Nanobody design against UPF0235 protein VMP03_15980

Target, the bacterial UPF0235 protein VMP03_15980: MAGEGVWRVGGDLLLDVRLTPRADRDRIDGPSTLSDDATVLAVRVRAVPEDGKANAALTMLLAKALGLPKSRVTLETGATQRRKTLRIADADDAVEAAVRALLAR

Starting nanobody, numbered sequentially along the chain: EVQLVESGGGLVQAGGSLRLSCVASGITLGDGISAWYRQPPGNERDWVATIVLDFTAYADSVKGRFTVSRDNAKNTLYLQMNSLEPEDTATYYCWDSKGNIWGQGTLVTVSS

All structures and binding verdicts here come from computation, not experiment.

Mutant 1. G32P changes a binder CDR1 glycine that only grazes target K64 through G67, where a helix runs into a loop. The mutation is predicted to strengthen binding and becomes the running best. Proline packs against target A65, L66 and G67, and this added surface may outweigh the losses: binder I33 leaves target V95, binder L53 leaves target A65, and binder S97 gives up its hydrogen bond to the target L66 backbone.

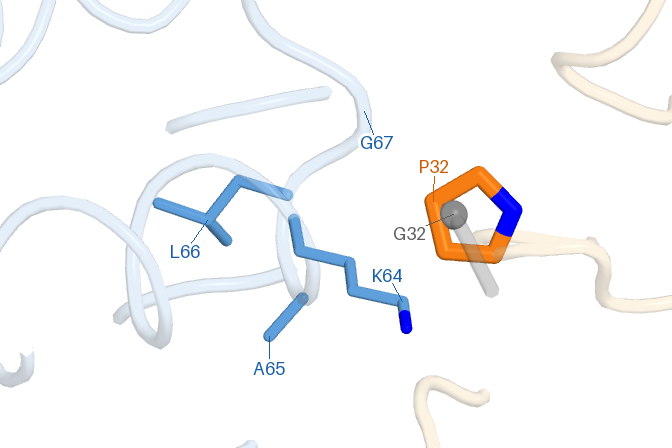
G32P beside target K64 through G67, with the old side chain gray, the new one orange and target residues blue. In every panel, a dashed line is a polar contact in that particular model; the text counts only contacts that most of the models share.

Mutant 2. I33L, F55W and T56E are combined. I33 rests on target L66 and A98, while in CDR2, F55 bridges target strand residues D29 and G30 and helix residues A101 and L102, and T56 skims A101 and A104. The mutant is far inferior by the score. No reliable pose emerges. Tryptophan may be too bulky between strand and helix, but the three effects cannot be separated.

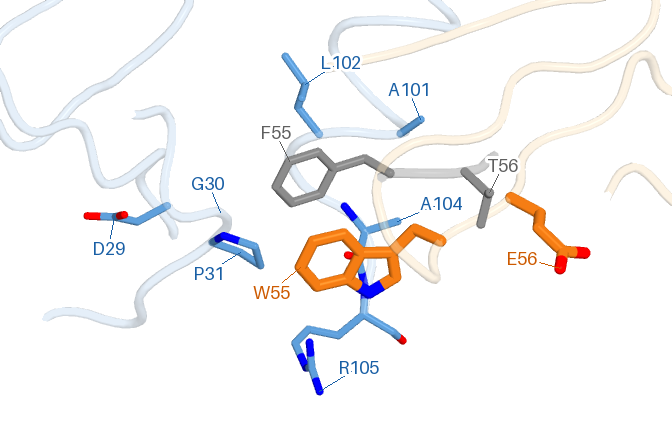
F55W and T56E near target D29, G30, A101, L102 and A104.

Mutant 3. L53V, F55L and A57S alter three CDR2 contacts: L53 with target I28, F55 with the strand and helix, and A57 with target A101. Predicted binding weakens sharply. The nanobody docks differently, with V53 on target R105, L55 on A97, A98 and A101, and S57 just brushing A94. None of the three reaches the strand, suggesting the loop has lost its anchor.

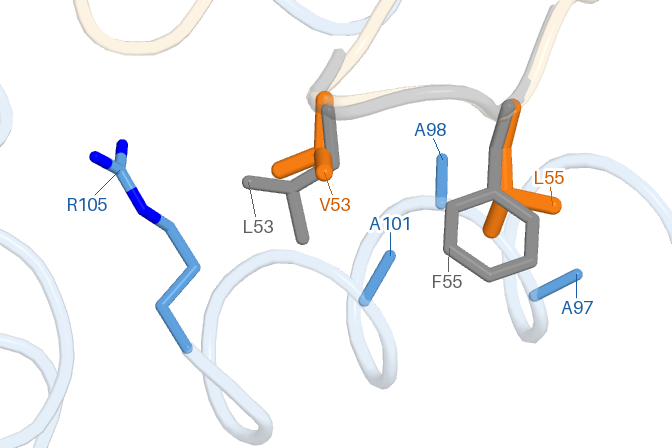
F55L and L53V with target A97, A98, A101 and R105, the old binder overlaid on the new pose.

Mutant 4. F55L alone replaces the ring that touches target D29, G30, A101 and L102. This is predicted to weaken binding greatly, and the model finds no convincing pose. Leucine is also hydrophobic, so shape probably matters: a flat ring can lie close against a glycine backbone in a way a branched chain cannot.

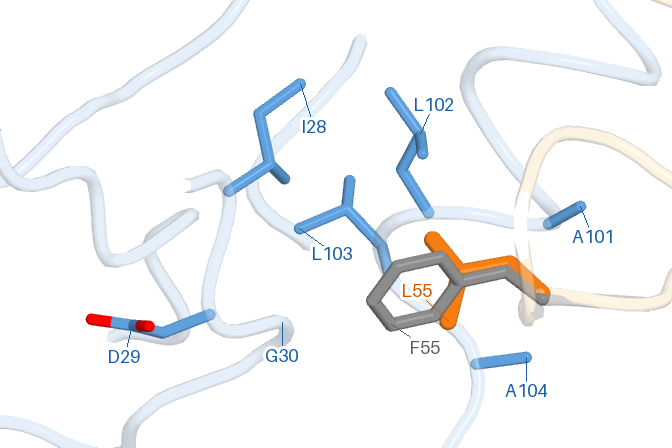
F55L near target D29, G30, A101 and L102, overlaid on the earlier pose.

Mutant 5. V52F and F55V trade large and small side chains in CDR2, where V52 sits on target A98 and L102 and F55 reaches the strand. By the score, the pair is much inferior. The pose shifts, placing F52 on target L66 and A98 and V55 on A101 and R105. Binder Y37 gains a hydrogen bond to the target A94 backbone, but binder L53 loses target I28. A ring at 52 apparently cannot stand in for one at 55.

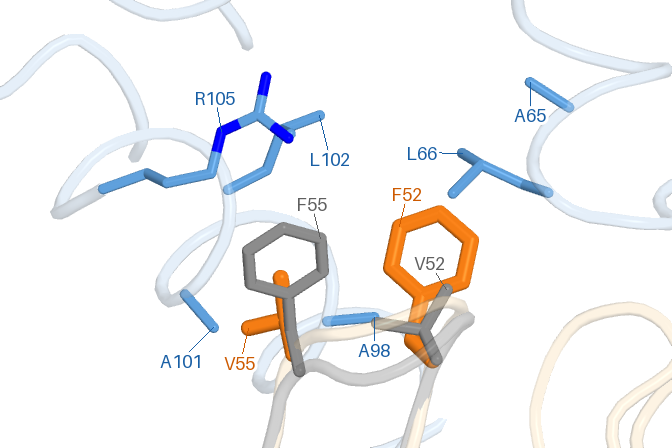
F55V and V52F with target L66, A98, A101 and R105, the old binder overlaid on the new pose.

Mutant 6. L53I, F55I and T56S change the residues on target I28, across the strand and helix, and beside A104, respectively. A large loss of binding is predicted. The complex has no dependable pose. Although the mutations look conservative, they again remove the ring at 55, a plausible cause.

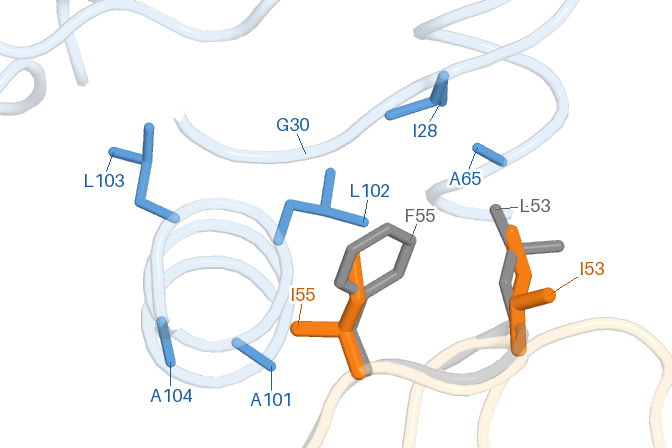
F55I and L53I near target I28, G30 and L102, overlaid on the earlier pose.

Mutant 7. P32A and I33S shrink the CDR1 residues covering target A65, L66, G67 and A98. The score is essentially unchanged, and the running best stays. Both new side chains touch the target only lightly; binder V52 gains target A65, while binder F55 loses target A101. Close packing at 32 and 33 thus seems dispensable here.

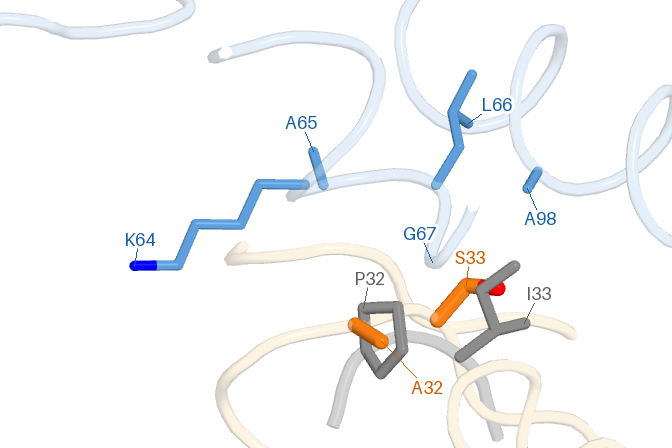
P32A and I33S facing target K64 through G67 and A98.

Mutant 8. V52F alone enlarges the valine on target A98 and L102. The result is far inferior by the score. F52 adds target L66 and A101, and binder Y37 hydrogen-bonds to target D92, but the pose moves: binder L53 loses target I28 and binder F55 loses target G30. The larger side chain probably levers CDR2 away from the strand.

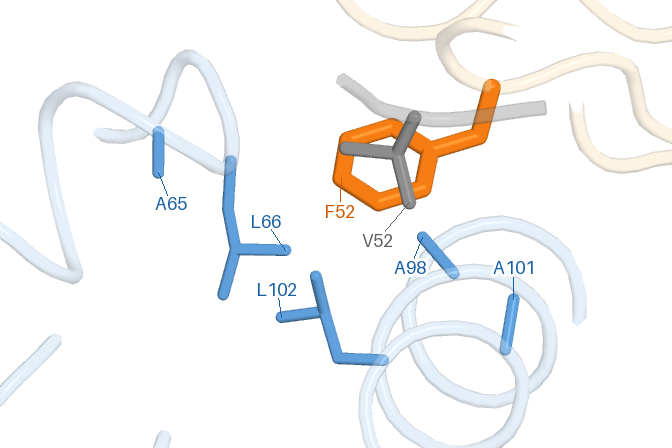
V52F among target A65, L66, A98, A101 and L102.

Mutant 9. F55V alone puts a short, branched residue in place of the ring linking target G30 and L102. It is predicted to weaken binding severely. The nanobody adopts another pose, with V55 touching only target A97 and A101. Valine likely lacks the reach and flat face to cover both strand and helix.

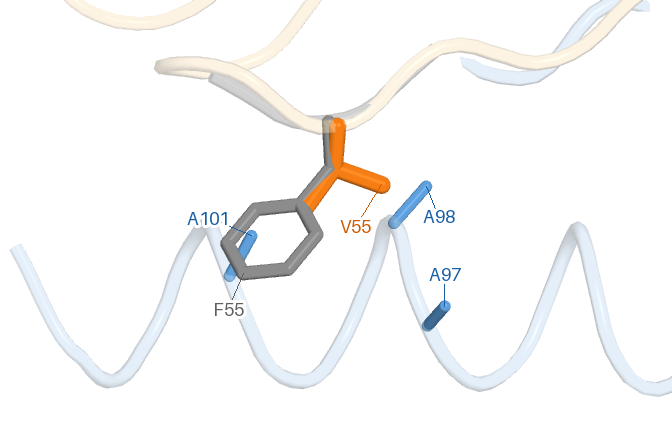
F55V with target A97, A98 and A101, the old binder overlaid on the new pose.

Mutant 10. F55I replaces the same bridging ring, and A57W enlarges the alanine on target A101. Modelled binding is much weaker. In a different pose, I55 meets only target A97, while W57 packs against L66, A94 and A98 and hydrogen-bonds to the L66 backbone. These contacts apparently do not compensate for the original CDR2 fit.

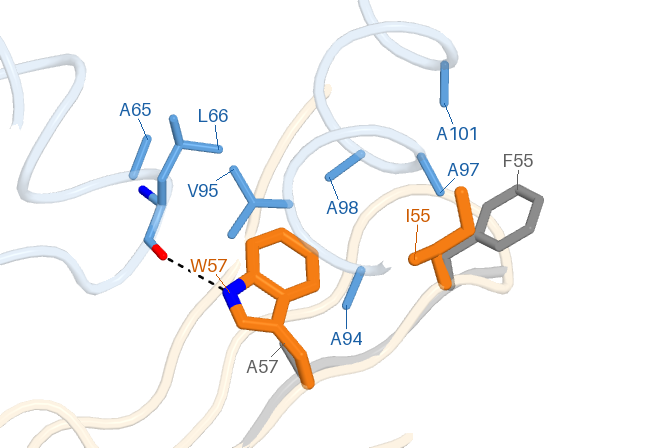
F55I and A57W with target L66, A94, A97 and A98, the old binder overlaid on the new pose.

Mutant 11. P32Q, V52T and F55M affect the proline on target A65 through G67, the valine on A98 and L102, and the bridging ring. This combination proves far inferior by the score and yields no credible pose. Threonine brings a hydroxyl to a nonpolar patch and methionine is flexible where the ring is rigid; either could contribute.

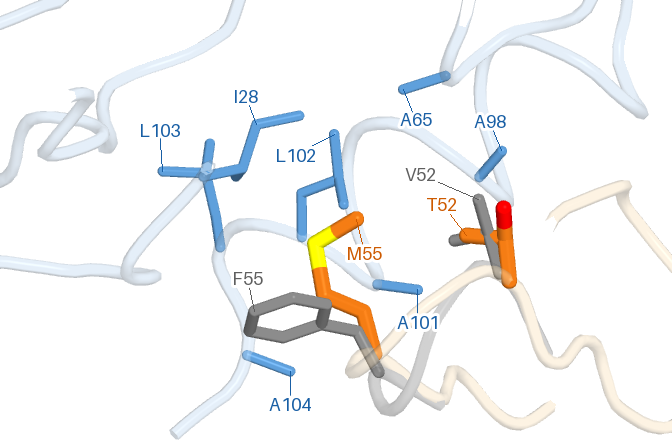
F55M and V52T near target A98, A101 and L102, overlaid on the earlier pose.

Mutant 12. I33Y, L53F and A57G change residues resting on target L66 and A98, on I28, and on A101, respectively. Together they are predicted to strengthen binding, and all three join P32 in the running best. Y33 extends its reach to target A94, F53 lies on A65 instead of I28, and G57 hardly meets A101, which binder F55 also leaves. Tyrosine may cover the gap between the two helices more fully, though its contribution is not isolated.

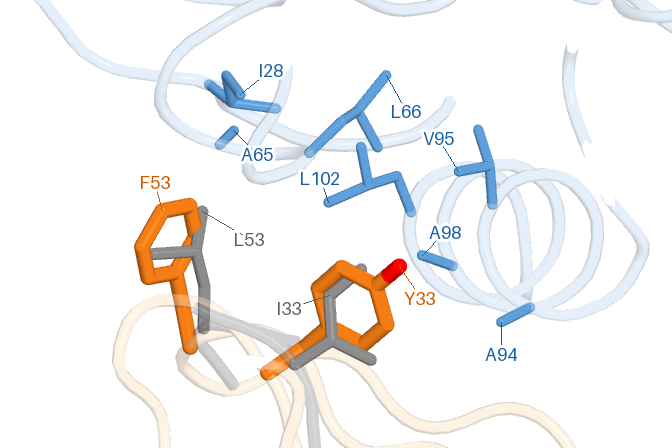
I33Y and L53F with target I28, A65, L66, A94 and A98.

Mutant 13. T50M, F55Y and T56Y are all in CDR2. T50 contacts target A97 and A98, F55 now lies on I28, D29, G30 and L102, and T56 grazes A101 and A104. Predicted binding falls steeply, with no trustworthy pose. Each replacement is larger, so crowding is possible, and keeping an aromatic ring at 55 is not sufficient here.

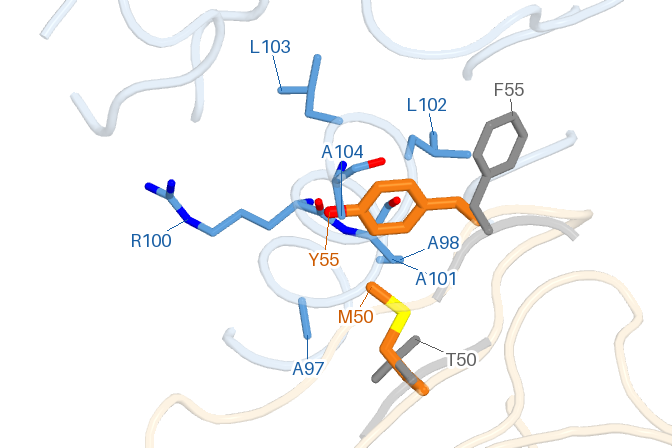
F55Y and T50M near target A97, A98 and L102, overlaid on the earlier pose.

Mutant 14. Y33N, T50I and G57I replace the ring on target L66, A94 and A98, the threonine on A97 and A98, and the glycine near A101. The score marks this mutant as far inferior. Its placement is uncertain. Since serine at 33 is tolerated in mutant 7, polarity there is an incomplete explanation; added bulk at 50 or 57 may matter.

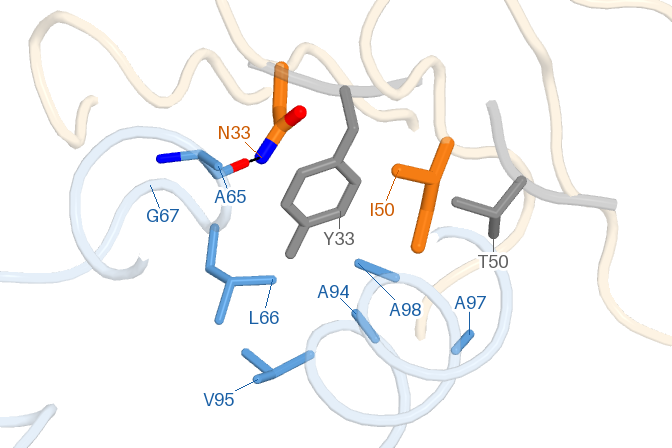
Y33N and T50I facing target L66, A94, A97 and A98.

Mutant 15. V52F is tested on the current running best, where the valine still contacts target A98 and L102. It is predicted to weaken binding drastically. This time no pose is well supported. Two single-mutation tests on different backgrounds now suggest that this spot has too little room for a phenyl ring.

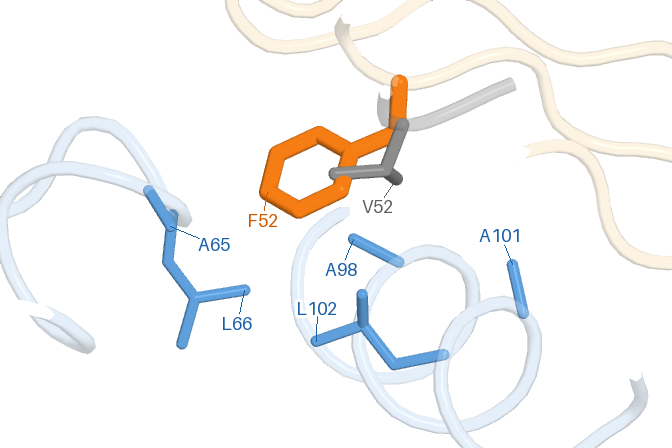
V52F beside target L66, A98, A101 and L102.

Mutant 16. P32G and F53L restore two starting residues, removing the proline on target A65 through G67 and the ring on A65. The pair is superior by the score and becomes the running best. G32 makes only slight contact, but L53 spans target I28 and A65. Binder Y33 adds packing on target V95 and a hydrogen bond to its backbone, while binder V52 gains target A65 and binder T50 loses target A97. The reversions may let the tyrosine settle deeper, so proline's earlier benefit could depend on its neighbours.

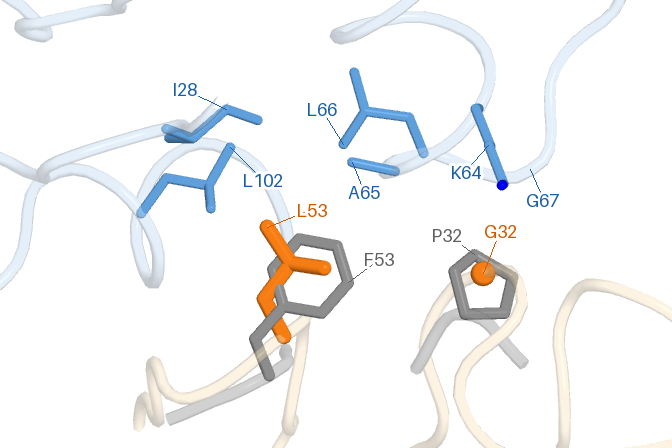
P32G and F53L with target I28 and K64 through G67.

Mutant 17. D31W changes a CDR1 aspartate that skims target K64, and L53M changes the leucine on I28 and A65. A large drop in binding is predicted. W31 packs against target K64 and M53 keeps both of leucine's partners, while binder W95 in CDR3 loses target A94. The contacts hardly explain a drop this large, though losing a negative charge near the lysine may contribute.

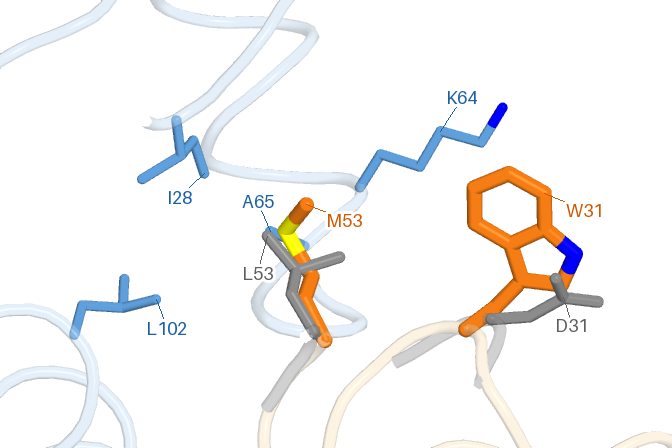
L53M and D31W with target I28, K64 and A65.

Mutant 18. Y33W, F55Y and T56L replace the tyrosine hydrogen-bonded to target V95, the ring on I28 through G30 and L102, and the threonine near A104. The mutant is much inferior by the score. No clear pose results. Tryptophan lacks tyrosine's hydroxyl, and the hydroxyl added at 55 may have no room, but neither effect is tested alone.

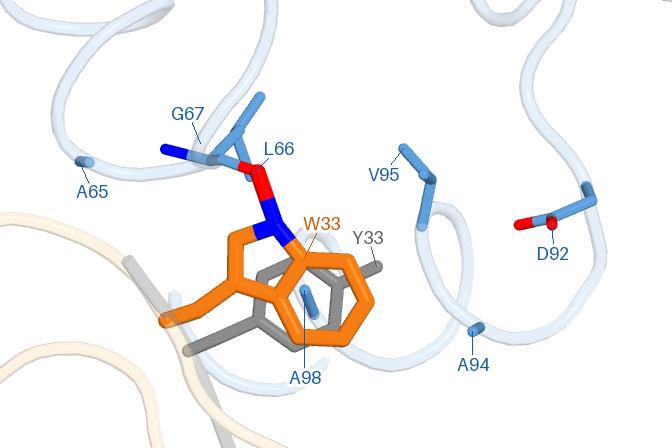
Y33W near target L66, A94, V95 and A98.

The overall best is mutant 16, which differs from the start only by I33Y and A57G. It is far superior to the start by the score, and its interface is predicted with confidence.

Final sequence: EVQLVESGGGLVQAGGSLRLSCVASGITLGDGYSAWYRQPPGNERDWVATIVLDFTGYADSVKGRFTVSRDNAKNTLYLQMNSLEPEDTATYYCWDSKGNIWGQGTLVTVSS

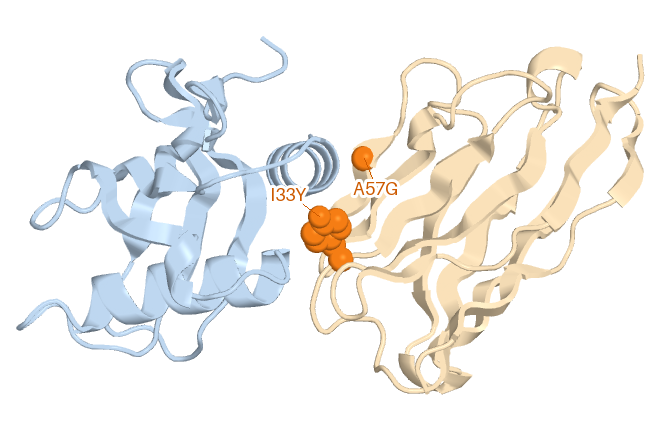
The final complex, with the target pale blue, the binder pale orange and side chains that differ from the start as orange spheres.

The predictions favor a mostly nonpolar binder surface covering the target's two helices and the neighbouring strand. Binder position 55 needs phenylalanine against target I28, D29, G30 and L102. Every mutant replacing it is predicted to bind far more weakly, although only leucine and valine are tested alone. Position 52 favors a compact valine on target A65, A98 and L102, and position 53 suits a leucine bridging I28 and A65.

At binder position 33, the predictions favor tyrosine, which covers target L66, A94, V95 and A98 and hydrogen-bonds to the V95 backbone. It accompanies glycines at 32 and 57, and its benefit is never separated from that of A57G. Framework W47 on target A97, T50 on target A98 and CDR3 W95 on target A94 complete the interface.

The predictions argue against replacing F55 or putting phenylalanine at 52 and, less firmly, against added bulk at binder positions 31, 50, 56 and 57. New contacts that come with pulling CDR2 off the target strand are consistently a poor trade in these models.